# Mutating an antibody Fv against a bacterial dehydratase

Target, a bacterial dehydratase: MTPRGIEVVEIGQTATYARTVTEADVDLFAELSGDDHPQHVDEAYSRGTRFGERIAHGALLVAYMSASSTRWVQRWLTGRTSQSTVSYGYDRVRFIRPVRFGDTVEVTHAVDEIDAGADRFVAAVTVTNQDGIVVAAARHVMKFV

Starting Fv, with each chain numbered sequentially: VH: QVQLQESGPGLVAPSQSLSITCTVSGFSLILHRINWVRQPPGKGLEWLGMIKLLGNTNYNSALKSRLSISKDNSKSQVFLKMNSLHTDDTARYYCARFSSSRDHYWGQGTTLTVSS VL: DIVLTQSPASLSASVGETVTITCRASGNIYGALAWYQQKQGKSPQLLVYSASKLADGVPSRFSGSGSGTQYSLKINSLQPEDFGSYYCQHYSYYSSTFGGGTKLEIK

Predicted structure:
Amino acid sequence: MTPRGIEVVEIGQTATYARTVTEADVDLFAELSGDDHPQHVDEAYSRGTRFGERIAHGALLVAYMSASSTRWVQRWLTGRTSQSTVSYGYDRVRFIRPVRFGDTVEVTHAVDEIDAGADRFVAAVTVTNQDGIVVAAARHVMKFV
Amino acid sequence: QVQLQESGPGLVAPSQSLSITCTVSGFSLILHRINWVRQPPGKGLEWLGMIKLLGNTNYNSALKSRLSISKDNSKSQVFLKMNSLHTDDTARYYCARFSSSRDHYWGQGTTLTVSS
Amino acid sequence: DIVLTQSPASLSASVGETVTITCRASGNIYGALAWYQQKQGKSPQLLVYSASKLADGVPSRFSGSGSGTQYSLKINSLQPEDFGSYYCQHYSYYSSTFGGGTKLEIK
């Protein structure tokens, strides 16, 4: 009997994704998404705000969370099950600290809940900067189909 | 080394179309916006428009009905097209890369004369 | 759209004098102002960015200042090579605009 894909999933299975955030990354995301708020794209405007400079979009960090889930699937599911997963969404997304140009962020995607009866699992997703400070967090709900 | 170089037709008759090419080197067009600026003889600088990283454009509102900016990232070229030329369009045309900091780079410019 | 009003349009001064060129923006530009020098037949050359920061290789006799809507370029102790035209520029993600220019003639 072929095991269900959910049976491959274990609490603590982790993958990471790291990115050094650049001005070009933020400019590209603004153009792609249409989110061209001056706090993200206008240096002079941003200098006058409490942040003092341009900052990355919170949504860009969620895109990096999505990238980390792809690395998680590659690491833990590829070659171990024929079933696919879909994202059921990100719960409790929090943007805790600003991310600035030159910051290196690391996304850690770690399974911390499994509901085998529902073919679902939840990963704790944490984004930390180069100083080990948490800058964003969410809970990623994934389901086998 | 960052360089921009314009090339164009030099002389064009009224009512025809202008096409000017900006060839860039030392940087990638997927990472930097390119602006077009013109300067009529003895007059000031007039911004025409820009093309952004993914190919979206912004234009000087007074001229936008006649302007089109496009690019070919693989050839490192940016194109300015202007339709329905008038003698008032006689100017030196520049391509330029601007930033919020010290990284401002201009081509040498190319002169367009619109004359019968 | 931001409009820059530059004054004076022309200026004559002697070597050794101090001159000031002004640039007024139609709305707050948060210090996003550059100054250029242009010699006849040449491309504009950056002098000042971010309102007050000198570009590399620019002599210290040049200085920029201002905030909000009011900006200035000051040239102390004019030299013969300072003759030419000067432009202020506001550049943003959305657009760019230039002041009308100041022609500086050395007596």

All structures and binding outcomes here are computed predictions, not measurements.

## Heavy-chain and light-chain loops around target Glu31, Asp36 and Ala44

Trial 1 combines heavy-chain Leu31Gly/Leu54Met with light-chain Tyr93Phe. In the starting Fv, Leu31 grazes target Ala24, Leu54 lies against target Leu28, Glu31 and Leu32, and Tyr93 rests on target Asp36 and Val41. The variant is predicted to bind the target worse, so the starting Fv remains the parent sequence. No reliable bound structure emerges, leaving no contacts to explain the loss.

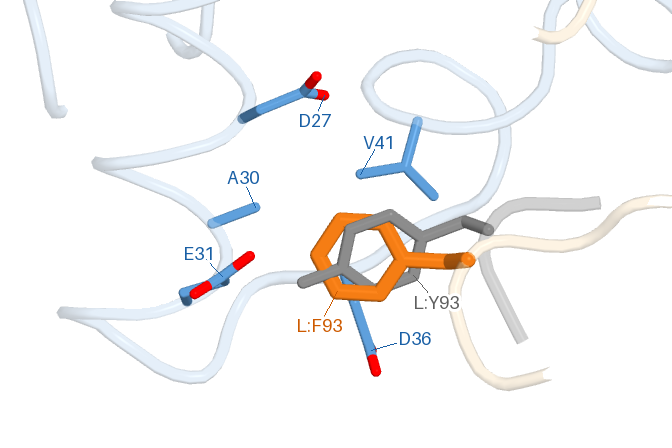
Light-chain Tyr93Phe, with the old side chain gray, the new one orange, and target Asp27, Ala30, Glu31, Asp36 and Val41 blue. Here and below, any dashes link polar atoms that lie close in one sampled model; the text follows the consensus of the predictions, so the two can differ.

Trial 2 is light-chain Ala32Ile/Tyr93Trp. Ala32 only just reaches target Ala44, while Tyr93 covers target Asp36 and Val41. With these mutations, predicted binding comes out far stronger than for the parent sequence, and both are kept. Ile32 packs against target Glu43, Ala44 and Arg47, and Trp93 adds target Asp27 and Ala30 to the tyrosine's contacts. Both larger side chains probably fill empty space, though their contributions cannot be separated.

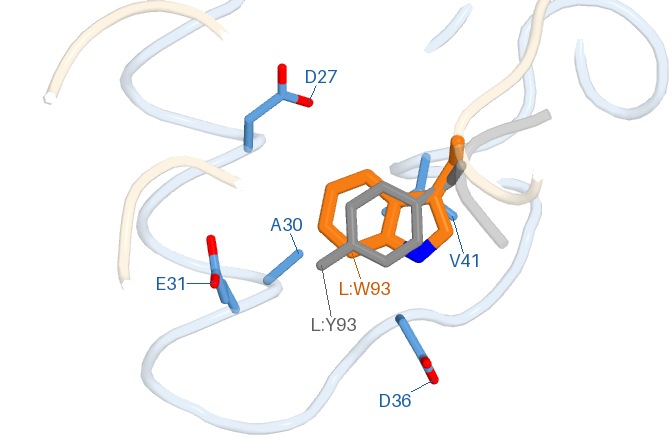
Light-chain Tyr93Trp beside target Asp27, Ala30, Glu31, Asp36 and Val41.

Trial 3 pairs heavy-chain Asn56Thr with light-chain Ile32Val. Asn56 hydrogen-bonds to target Glu31 through both backbone and side chain, and Ile32 touches target Glu43, Ala44 and Arg47. Carrying this pair, the Fv is expected to bind better than the parent sequence, which it replaces. Thr56 and Val32 reproduce the earlier contacts, so the source of the gain is unclear.

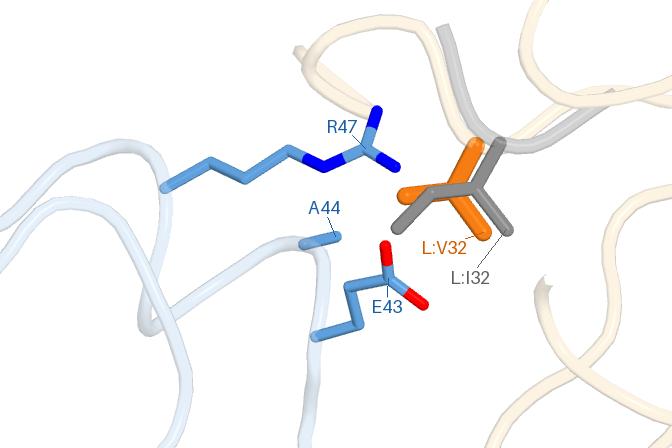
Light-chain Ile32Val beside target Glu43, Ala44 and Arg47.

Trial 4 joins heavy-chain Ile30Phe/Leu54Val to light-chain Tyr94Asn. Ile30 brushes target Leu28, Leu54 packs against target Leu28, Glu31 and Leu32, and Tyr94 leans on target Asp42. By prediction, the mutant should bind far less avidly than the parent sequence, and it is dropped. Phe30 gains nothing, Val54 holds target Glu31 but misses both leucines, and Asn94 has no lasting contact. The salt bridge from heavy-chain Arg33 to target Asp27 also disappears. Valine may be too short for this hydrophobic patch, though it is only one of the possible causes.

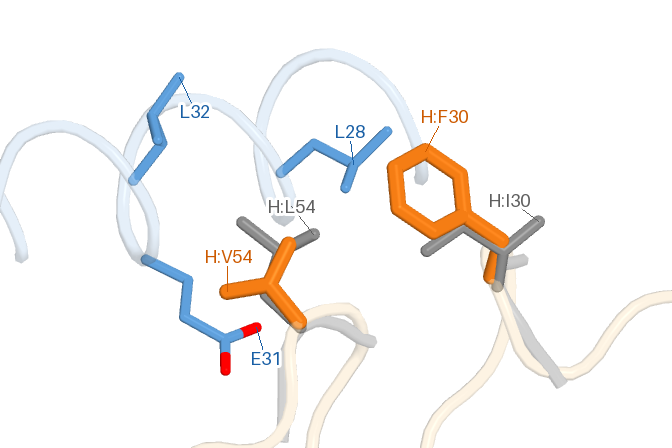
Heavy-chain Ile30Phe/Leu54Val beside target Leu28, Glu31 and Leu32.

## Around target Asp27, Glu43 and Arg47

Trial 5 is heavy-chain Arg33Lys/Asp103Pro. Arg33 forms a salt bridge with target Asp27 but sits near the like-charged target Arg54, and Asp103 makes no persistent contact. The variant is predicted to bind the target about as well, and the parent sequence stays. Lys33 keeps the bridge without the close approach to target Arg54, while Pro103 remains off the interface. Either positive side chain seems to serve at heavy-chain position 33.

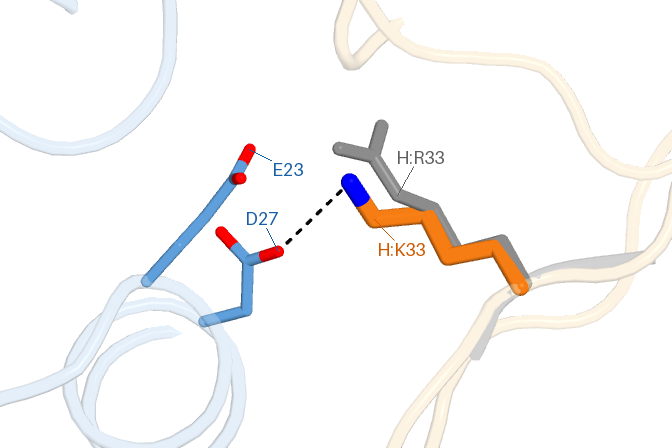
Heavy-chain Arg33Lys beside target Glu23 and Asp27.

Trial 6 combines heavy-chain Thr56Ile/Ser100Gly with light-chain Tyr30Ile. Thr56 hydrogen-bonds to target Glu31, Ser100 touches target Glu43, and Tyr30 spans target Ala44, Arg47 and Gly48. With these mutations, computed binding comes out much weaker than for the parent sequence, and none is kept. Ile56, lacking a hydroxyl, loses the side-chain hydrogen bond, Gly100 scarcely reaches target Glu43, and light-chain Ile30 retains only target Arg47. These losses plausibly add up.

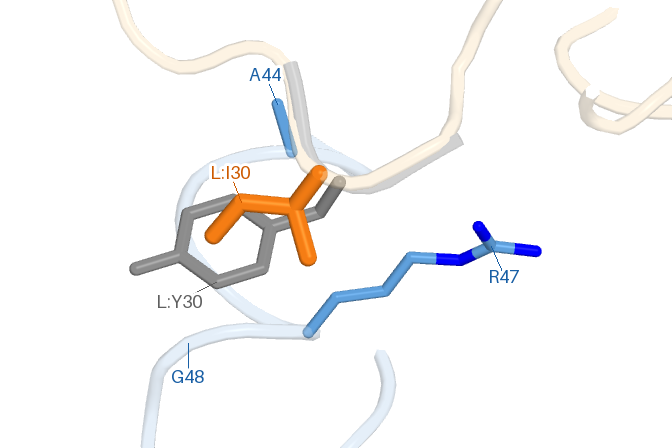
Light-chain Tyr30Ile beside target Ala44, Arg47 and Gly48.

Trial 7 pairs heavy-chain Asn58Arg with light-chain Trp93Arg. Asn58 has no stable target partner, whereas Trp93 lies across target Asp27, Ala30, Glu31, Asp36 and Val41. Carrying both arginines, the Fv is predicted to bind far worse than the parent sequence and is set aside. Arg58 finds no partner either. Arg93 forms a salt bridge with target Asp36 and touches target Val41 and Asp42, but leaves the helix bearing target Asp27, whose bridge to heavy-chain Arg33 also breaks. A new charge pair apparently cannot replace the indole's broad packing.

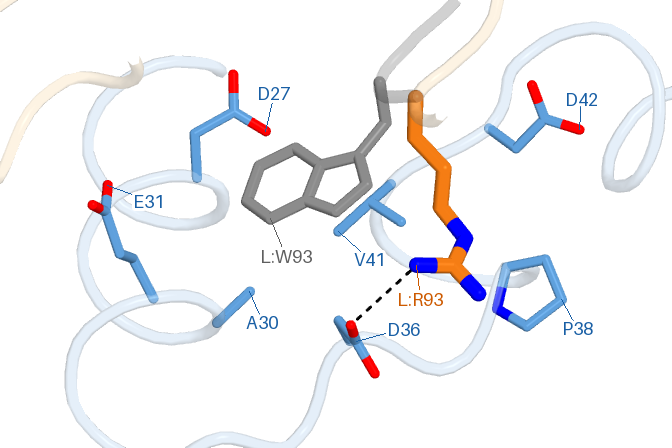
Light-chain Trp93Arg beside target Asp27, Ala30, Glu31, Asp36, Pro38, Val41 and Asp42.

Trial 8 joins heavy-chain Arg33Lys/Ser101Arg to light-chain Tyr30Asn. Arg33 pairs with target Asp27, Ser101 has no lasting contact, and Tyr30 covers target Ala44, Arg47 and Gly48. As modelled, the mutant should bind more avidly, and it becomes the parent sequence. Lys33 keeps its salt bridge, and Arg101 adds one to target Glu43, despite lying near target Arg47. Asn30 gives up target Gly48 but gains a hydrogen bond to the backbone of target Ala44. Since Arg33Lys was part of a neutral pair in trial 5, the other mutations are the likelier contributors.

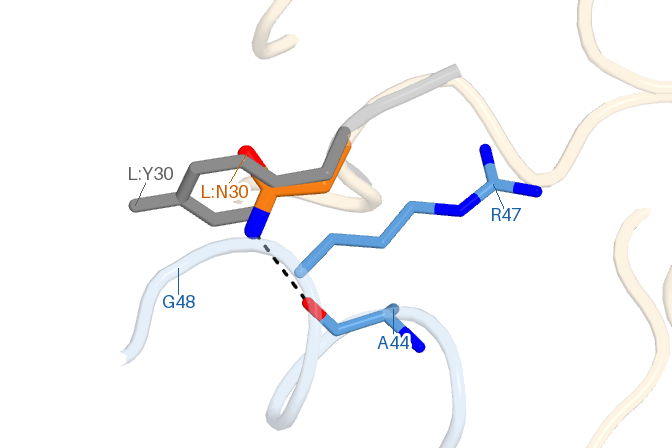
Light-chain Tyr30Asn beside target Ala44, Arg47 and Gly48.

## Heavy-chain loops along target Ala24 and Leu28

Trial 9 is heavy-chain Lys52Asn/Leu53His. Lys52 grazes target Glu31, while Leu53 packs against target Ala24, Asp27 and Leu28 and bonds through its backbone to target Glu31. The variant is predicted to bind the target far worse and is discarded. Its placement is too uncertain to read contacts from. A polar histidine may suit this partly hydrophobic surface poorly, but that is conjecture.

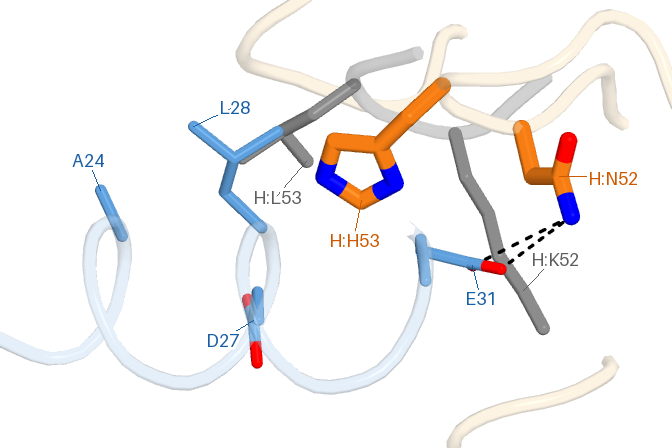
Heavy-chain Lys52Asn/Leu53His beside target Ala24, Asp27, Leu28 and Glu31.

Trial 10 is heavy-chain Ile30Leu/Leu31Lys/Asp103Pro. Ile30 brushes target Leu28, Leu31 rests on target Ala24, and Asp103 has no regular contact. With these mutations, predicted binding comes out stronger than for the parent sequence, and all three carry forward. The new residues touch what the old ones did. However, heavy-chain Arg101 moves its salt bridge from target Glu43 to Glu23, packs against target Phe101 and no longer crowds target Arg47. That shift may explain the gain, as may a more positive Fv facing an acidic surface.

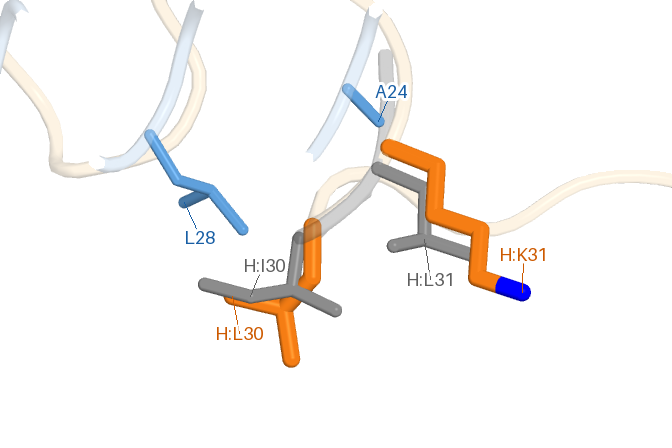
Heavy-chain Ile30Leu/Leu31Lys beside target Ala24 and Leu28.

## Packing across the target surface from Ala24 to Gly48

Trial 11 is light-chain Asn30Tyr/Trp93Tyr, restoring both starting tyrosines. Asn30 hydrogen-bonds to the backbone of target Ala44, and Trp93 covers target Asp27, Ala30, Glu31, Asp36 and Val41. Carrying the tyrosines, the Fv is expected to bind far worse than the parent sequence, which stays. Tyr30 regains target Gly48 but loses that hydrogen bond. Tyr93 adds a backbone bond to target Asp42 yet misses target Asp27, Ala30 and Glu31, suggesting that its single ring cannot span the site.

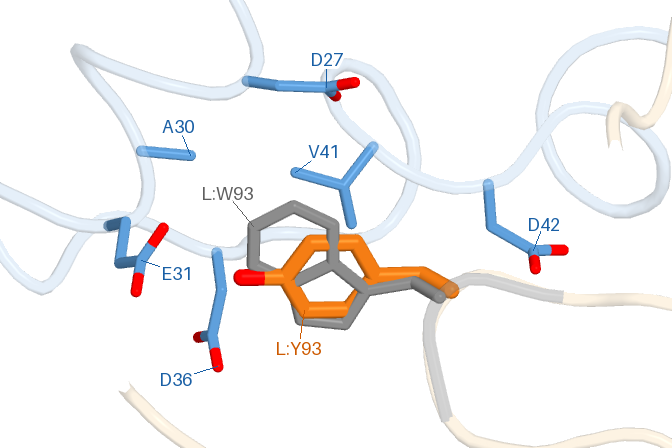
Light-chain Trp93Tyr beside target Asp27, Ala30, Glu31, Asp36, Val41 and Asp42.

Trial 12 combines heavy-chain Leu53Trp/Gly55Arg with light-chain Val32Phe. Leu53 sits on target Ala24 and Leu28, Gly55 bonds through its backbone to target Glu31, and Val32 touches target Glu43 and Ala44. The mutant is predicted to bind much less avidly than the parent sequence and is not kept. Trp53 trades target Ala24 for Asp27, Arg55 adds nothing, and Phe32 reaches target Arg47. Although some contacts form elsewhere, heavy-chain Lys33 loses its salt bridge, and heavy-chain Lys31 and Ser100 lose their packing. The added bulk probably displaces these neighbours.

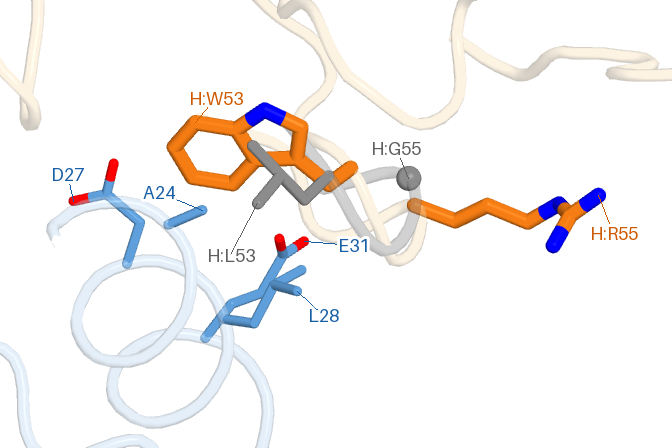
Heavy-chain Leu53Trp/Gly55Arg beside target Ala24, Asp27, Leu28 and Glu31.

Trial 13 joins heavy-chain Leu30Thr/Arg101Lys to light-chain Trp93Tyr. Leu30 skims target Leu28, Arg101 engages target Glu23, Glu43 and Phe101, and Trp93 stretches from target Asp27 to Val41. The variant is computed to bind the target far worse, leaving the parent sequence unchanged. Thr30 stays peripheral, and Tyr93 holds only target Asp36 and Val41. Lys101 pairs with target Glu43 and loses target Phe101, while heavy-chain Arg102 takes over target Glu23. The parallel with trial 11 points toward the missing tryptophan, though neither trial isolates it.

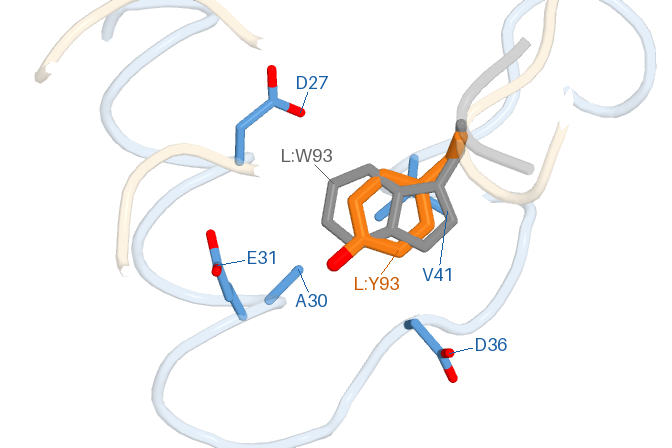
Light-chain Trp93Tyr beside target Asp27, Ala30, Glu31, Asp36 and Val41.

Trial 14 is heavy-chain Leu30Lys/Leu53Pro. Leu30 lightly touches target Leu28, and Leu53 packs against target Ala24 and Leu28 with a backbone hydrogen bond to target Glu31. With this pair, modelled binding comes out weaker than for the parent sequence, and neither is kept. Lys30 remains marginal, while Pro53 retains only target Leu28. Proline has no amide hydrogen to donate, which likely accounts for the missing bond.

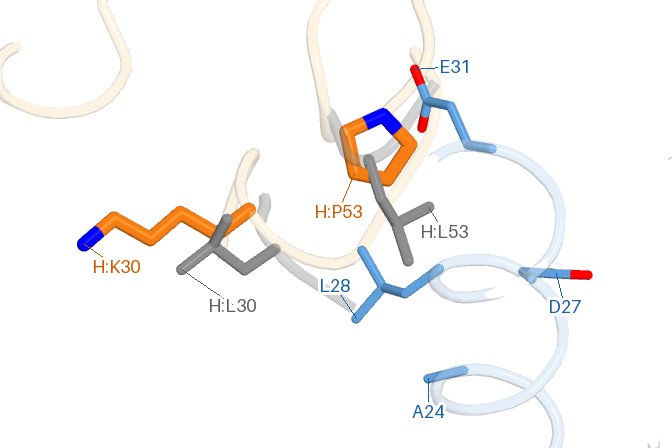
Heavy-chain Leu30Lys/Leu53Pro beside target Ala24, Asp27, Leu28 and Glu31.

## The whole interface

The best design is that of trial 10, with a confidently modelled interface and predicted binding far better than at the start. It carries heavy-chain Ile30Leu/Leu31Lys/Arg33Lys/Asn56Thr/Ser101Arg/Asp103Pro and light-chain Tyr30Asn/Ala32Val/Tyr93Trp.

Final Fv: VH: QVQLQESGPGLVAPSQSLSITCTVSGFSLLKHKINWVRQPPGKGLEWLGMIKLLGTTNYNSALKSRLSISKDNSKSQVFLKMNSLHTDDTARYYCARFSSRRPHYWGQGTTLTVSS VL: DIVLTQSPASLSASVGETVTITCRASGNINGVLAWYQQKQGKSPQLLVYSASKLADGVPSRFSGSGSGTQYSLKINSLQPEDFGSYYCQHYSWYSSTFGGGTKLEIK

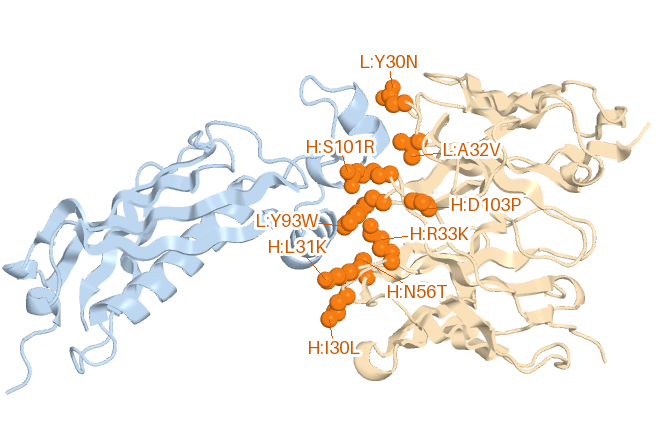
The final complex, with the target pale blue, the Fv pale orange and side chains that differ from the start as orange spheres.

Because mutations came in groups, preferences at single positions are inferences. On the light chain, the predictions favor tryptophan at 93, broad enough to link the target's Asp27 helix with its Asp36 and Val41. They also favor a compact hydrophobic residue at 32 and a hydrogen-bonding asparagine at 30, both against target Ala44.

On the heavy chain, they favor leucines at 53 and 54 over target Ala24, Leu28 and Leu32, with the backbone of positions 53 to 56 and the Thr56 hydroxyl holding target Glu31. Positive residues suit the nearby acids: lysine or arginine at 33 for target Asp27, and arginine at 101 for target Glu23 or Glu43.

The predictions disfavor designs that replace light-chain Trp93, put histidine, tryptophan or proline at heavy-chain 53, shorten heavy-chain Leu54, remove the polar group at heavy-chain 56, or break the salt bridge to target Asp27.